# A Helical Minibinder Against an ArsR Family Regulator

The starting design is an 81-residue, four-helix minibinder that rests mainly through helices 1 and 4 on its target, an ArsR family transcriptional regulator from Alphaproteobacteria.

Target sequence: MSGNVFEGYSDHFDAEVRLVILKALADEPAKAMSDSLIMVVLKEFAVRRSREYLHTQLDWLERQAGAVRLRKAGTAIIAHLTERGQEHLDRDGMIVGIKQPSLPR

Starting design: DPESDQFFMTIALQAARNLVRSEGDEDDPEIADLVRQLEAIVARRGEKAEFMAVLRRLIAIYRGKSAEAYKRLRLGLKILQ

A model of the two together, with the target as the first chain:
Amino acid sequence: MSGNVFEGYSDHFDAEVRLVILKALADEPAKAMSDSLIMVVLKEFAVRRSREYLHTQLDWLERQAGAVRLRKAGTAIIAHLTERGQEHLDRDGMIVGIKQPSLPR
Amino acid sequence: DPESDQFFMTIALQAARNLVRSEGDEDDPEIADLVRQLEAIVARRGEKAEFMAVLRRLIAIYRGKSAEAYKRLRLGLKILQ
């Protein structure tokens, strides 16, 4: 029926990391990044999680949020920012589970 | 959300430190001073707007100096926005 219990701290951290991923994708001209490149970006920002963790977040972003589209290219996963993901970043329809971007000033 | 602001400032600071090091600029007095200002704001849990103002000054130095550093510092600013 109605949604289950909130997952606590891991949900909060996950929501922050999801925003970082979307903003990184939006910063790319092609609006797309391989999972390896996303790992490099997260490491630069001292977000130290496994590739498996990243894959879990990308799956969530595609299946639950519709904010990315995933494509397999050999062993690589290519994440592409969708129109829905861009709408979240533009504050044109918030996605529960992804941190809200700041209001413009 | 102050906890999220602190998280985003913290990761943007780490990116700035990593980029300054990889560019070999740790000993540049102007750059070192800006990084110390960022560190101080994070340490005292200062305002996001204050952090962003200092970060913009650092970004301005890297515009025209290193396209890669400029891009990643700008991403740090965008994450805070």

Binder helix 1 runs from target E16 and K99 toward E44 and F45, while helix 4 lies over target V20, K23, A24 and F45. The binder's C-terminus meets the loop carrying target S102.

None of these binders has been made or assayed; all structures and binding effects are computed. Each mutant carries one mutation in the binder and is compared with the reference, the best design up to that point.

## Helix 3 and the rim near target A46

The first mutation is R to K at position 57, where the helix 3 arginine has no lasting contact with the target. Swapping in lysine is predicted to give a stronger binder, and this mutant becomes the reference. K57 has no lasting contact either, so the interface does not explain the gain.

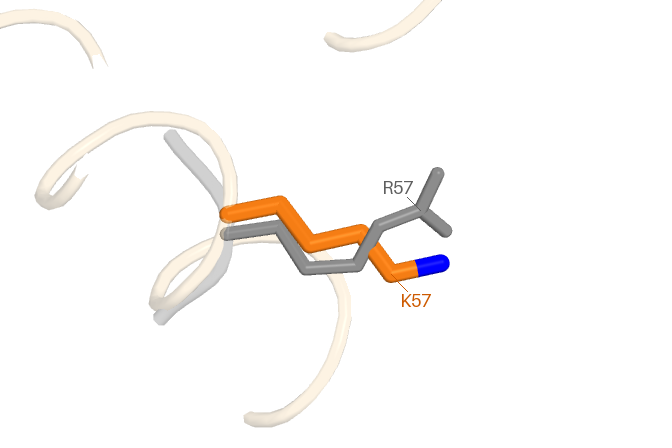
R to K at position 57, with the old side chain gray and the new one orange; target residues, blue in close-ups, are too distant to appear here. Only one of the repeated predictions is pictured each time, with dashes for its possible hydrogen bonds; only those that persist from model to model count as bonds in the text.

Q to A at position 14 shortens a helix 1 side chain that rests against target A46. With alanine introduced, predicted affinity rises, and the mutation is kept. A14 only grazes target E44, F45 and A46. Alanine may stabilize the helix or let it settle more easily against this rim.

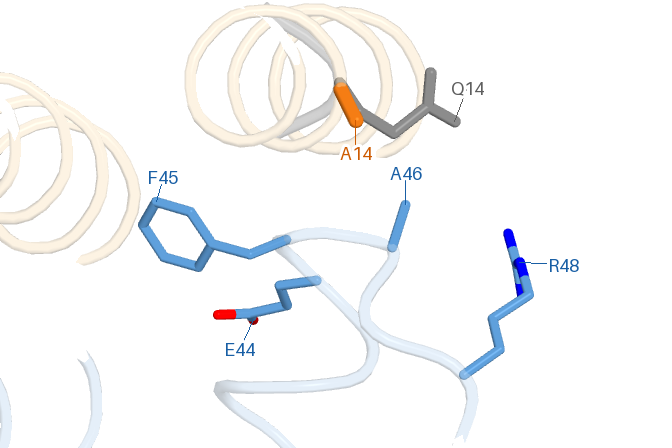
Q to A at position 14, beside target E44, F45, A46 and R48.

## The C-terminal tail

Q to W at position 81 alters the terminal residue, whose backbone hydrogen-bonds to the backbone of target S102 and L103. For this mutant, computed affinity declines sharply, and the reference stands. The binder can no longer be placed reliably on the target. Perhaps the bulky indole is incompatible with close backbone pairing.

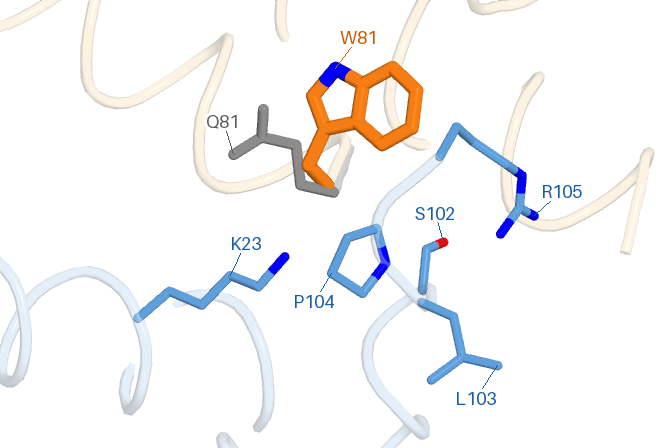
Q to W at position 81, with target K23 and S102 through R105.

## Helix 1 and the bundle behind it

A to E at position 15 replaces a small residue that sits against target F45 and shares a backbone hydrogen bond with target E44. The mutation is instructive because it severely impairs modelled binding, so A15 stays. No dependable bound arrangement emerges. Glutamate probably crowds the aromatic ring while bringing negative charge toward an acidic neighbor.

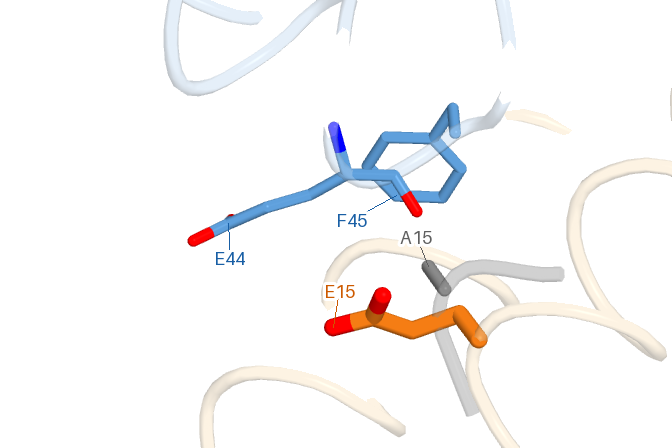
A to E at position 15, facing target E44 and F45.

L to A at position 38 trims a helix 2 leucine with no persistent target contact. In the prediction it appears to weaken binding greatly, and it is dropped. A38 is likewise out of contact, so the cause is presumably indirect: leucine may support the bundle that positions the binding helices.

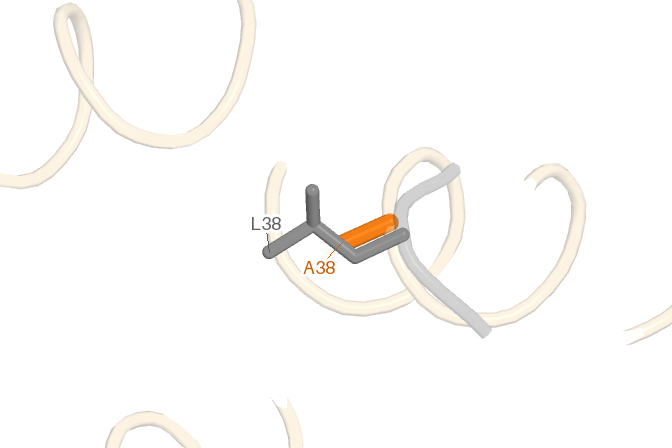
L to A at position 38, with no target residue near enough to show.

F to V at position 8 exchanges a ring that nestles among target E16, L19, V20 and K99. Valine is expected to leave a far weaker binder, and F8 is retained. The mutant has no well-defined position on the target. A short, β-branched side chain probably cannot fill the space the ring occupies.

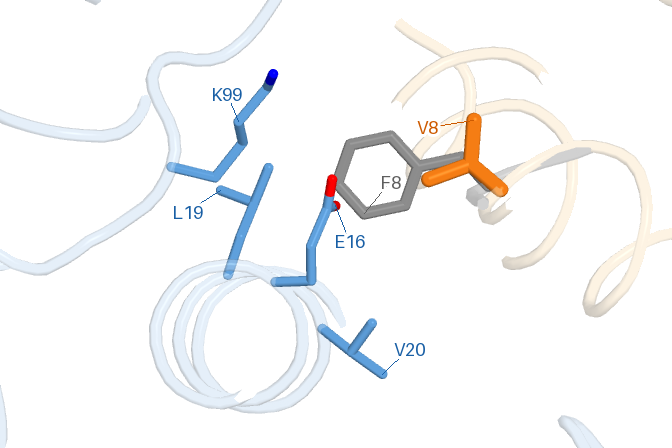
F to V at position 8, among target E16, L19, V20 and K99.

I to A at position 11 shrinks a side chain that touches target F45 and V47. With this mutation, predicted affinity falls, and the reference is unchanged. A11 still meets F45 but no longer reaches V47, suggesting that the lost hydrophobic coverage matters. A close approach between binder E68 and target E44 also disappears, evidently without making up the loss.

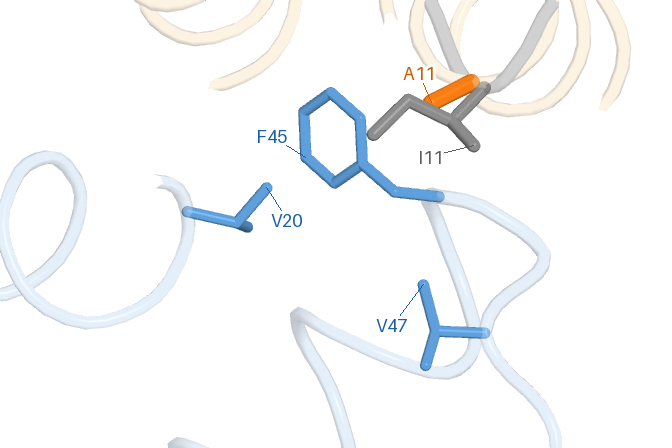
I to A at position 11, near target V20, F45 and V47.

## Around target E44 and E16

E to Y at position 68 replaces that helix 4 glutamate, which lies near the like charge of target E44. For the tyrosine mutant, modelled affinity improves, making it the new reference. Y68 lies against E44 and hydrogen-bonds to it. Nearby, binder R72 gives up its packing against E44 and gains a salt bridge to target E28. Trading repulsion for a hydrogen bond is the likely benefit.

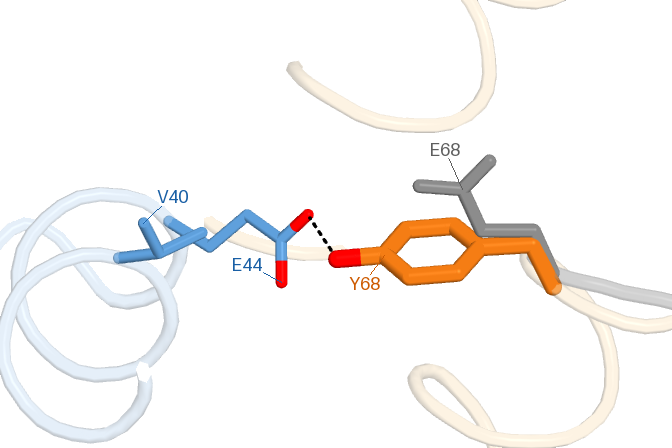
E to Y at position 68, beside target V40 and E44.

F to Y at position 8 adds a hydroxyl to the ring lying among target E16, L19, V20 and K99. The mutation is informative because it scarcely moves predicted binding; the reference keeps F8. Y8 still contacts E16, L19 and V20, and it hydrogen-bonds to the E16 backbone, but no longer rests on K99. Preserving the aromatic ring seems to be what counts.

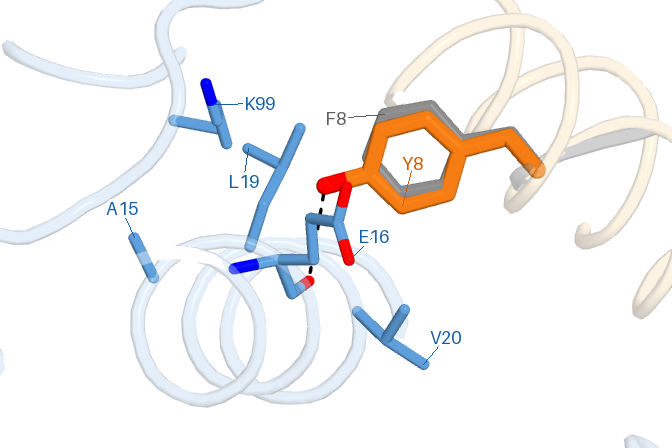
F to Y at position 8, with target A15, E16, L19, V20 and K99.

## Along helix 4

R to I at position 72 removes an arginine that forms salt bridges with target E28 and E44. It appears to have little effect on computed binding and is not adopted. I72 leans on target F45, while binder K78 gains packing against target D27. The new packing may offset the lost charge pairs.

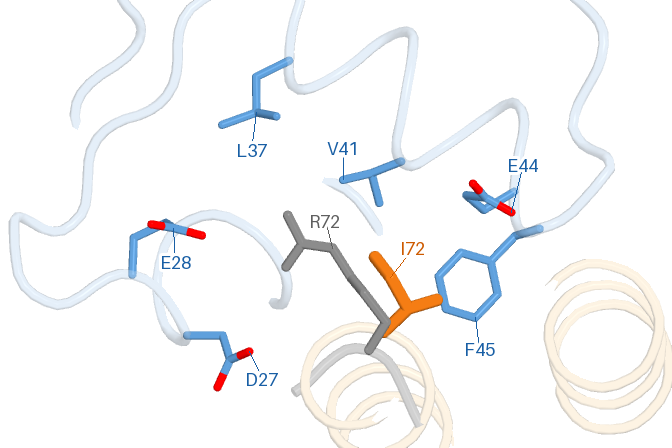
R to I at position 72, near target D27, E28, E44 and F45.

L to N at position 80 makes a polar residue of a leucine that just brushes target S102. Swapping in asparagine is predicted to leave an about equally good binder, so L80 remains. N80 is similarly peripheral, although the backbone of binder Q81 gains a hydrogen bond to target K23. This side chain probably contributes little to the interface.

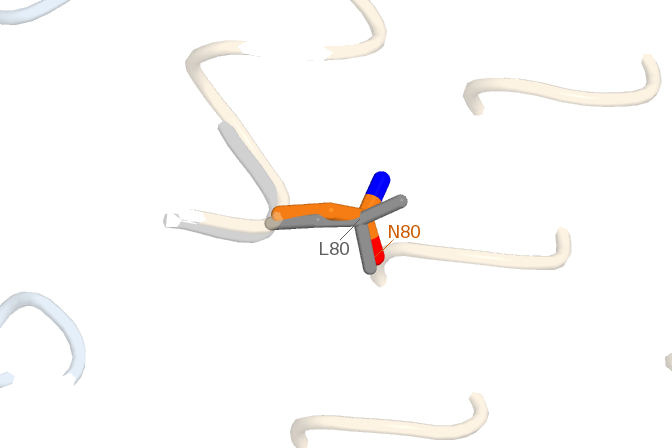
L to N at position 80, with no target residue close enough to draw.

## The flanks of the interface

F to W at position 7 enlarges a ring that lies on target F13 and E16. With tryptophan in place, predicted affinity holds roughly steady, and the reference stands. W7 keeps those partners and also reaches target V20 and V47. However, binder F8 loses contact with V20, and binder D1 loses a hydrogen bond to target H12, so gains and losses plausibly cancel.

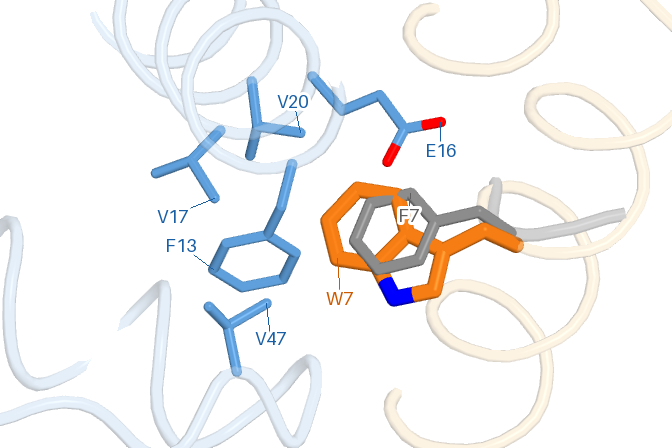
F to W at position 7, among target F13, E16, V17, V20 and V47.

K to L at position 78 replaces a lysine that forms a salt bridge with target D27 and hydrogen-bonds through its backbone to target K23. For this mutant, computed affinity is essentially unchanged, and K78 stays. L78 preserves the backbone bond and rests against D27. The salt bridge may be worth little, as is common for charge pairs exposed to water.

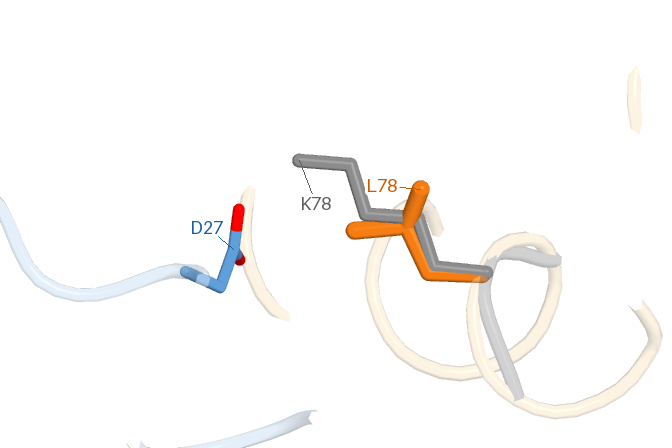
K to L at position 78, beside target D27.

K to V at position 48 substitutes a helix 3 lysine that hydrogen-bonds to target S102. The mutation makes little difference to predicted binding and is not carried forward. V48 loses that bond and only skims target R105, which suggests the bond is dispensable.

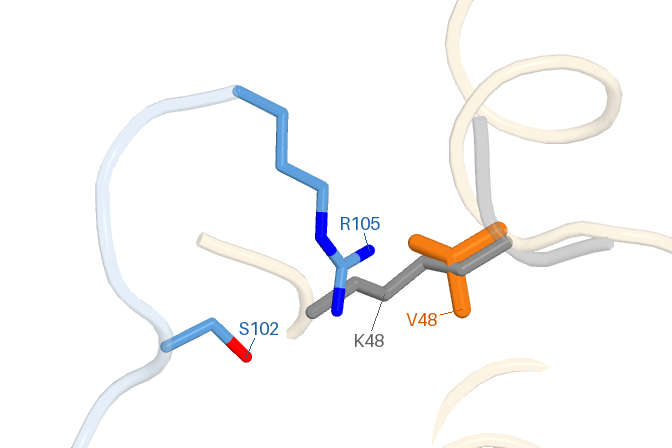
K to V at position 48, near target S102 and R105.

## The N-terminal end of helix 1

F to I at position 8 puts an aliphatic side chain where the ring contacts target E16, L19, V20 and K99. It appears to impair modelled binding severely, and it is rejected. I8 makes only glancing contact with E16. Binder D1 also loses its links to target H12 and K99, and binder I11 parts from target V47. Isoleucine and valine both fare badly where tyrosine is tolerated, implying that hydrophobicity alone is insufficient and that a ring helps seat the helix.

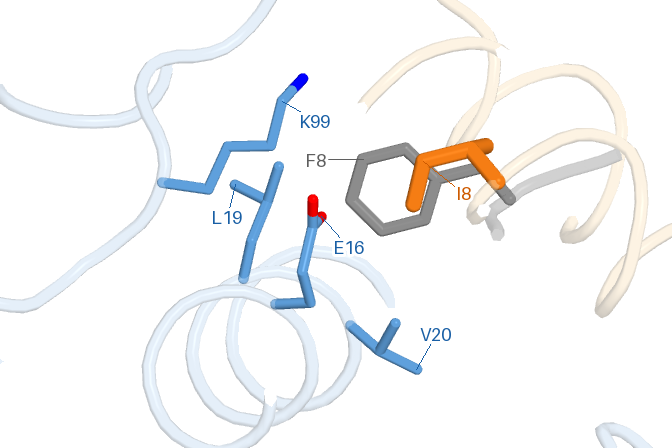
F to I at position 8, among target E16, L19, V20 and K99.

E to D at position 3 shortens an acidic residue that hardly reaches target E16. Aspartate is expected to leave binding about as strong as before, and E3 is retained. D3 has the same charge and the same marginal contact, which probably explains the indifference.

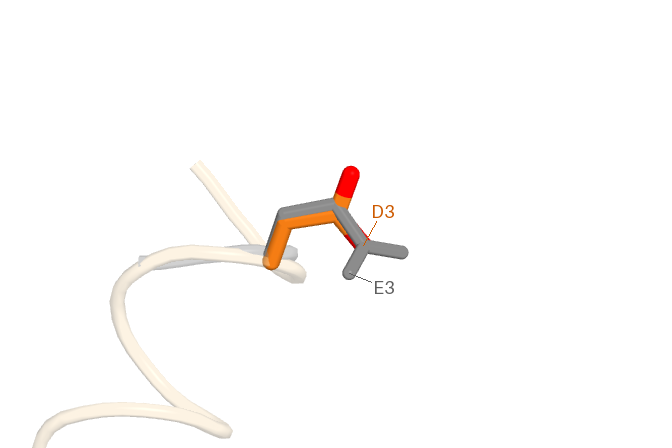
E to D at position 3, with no target residue in drawing range.

## The whole interface

The best design combines R to K at position 57, Q to A at position 14 and E to Y at position 68. It is predicted to bind far better than the starting design, and its interface is modelled with confidence.

Final design: DPESDQFFMTIALAAARNLVRSEGDEDDPEIADLVRQLEAIVARRGEKAEFMAVLRKLIAIYRGKSAYAYKRLRLGLKILQ

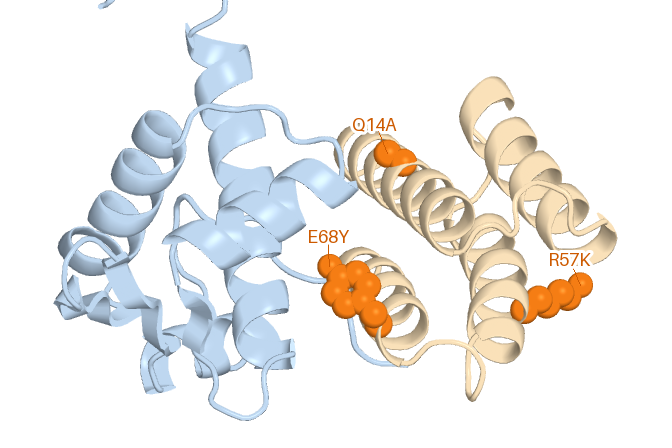
The final complex, with the target pale blue, the binder pale orange and the side chains that differ from the start as orange spheres.

The predictions favor a binder whose helix 1 closely fits the target surface from E16 and V20 to F45 and V47. That means an aromatic ring, F or Y, at position 8, a hydrophobic side chain with the reach of isoleucine at 11, and small alanines at 14 and 15. On helix 4, they favor tyrosine over glutamate at 68, opposite target E44. Binder L75 and I79 also cover target F45, although no mutant tests them. Away from the interface, leucine at 38 and lysine at 57 are preferred.

Binder positions 3, 7, 48, 72, 78 and 80 each accept the one alternative tried, without clear predicted gain. The changes to avoid are valine or isoleucine at 8, alanine at 11 or 38, glutamate at 15, and tryptophan at 81, where the binder's backbone pairs with the target's S102 loop.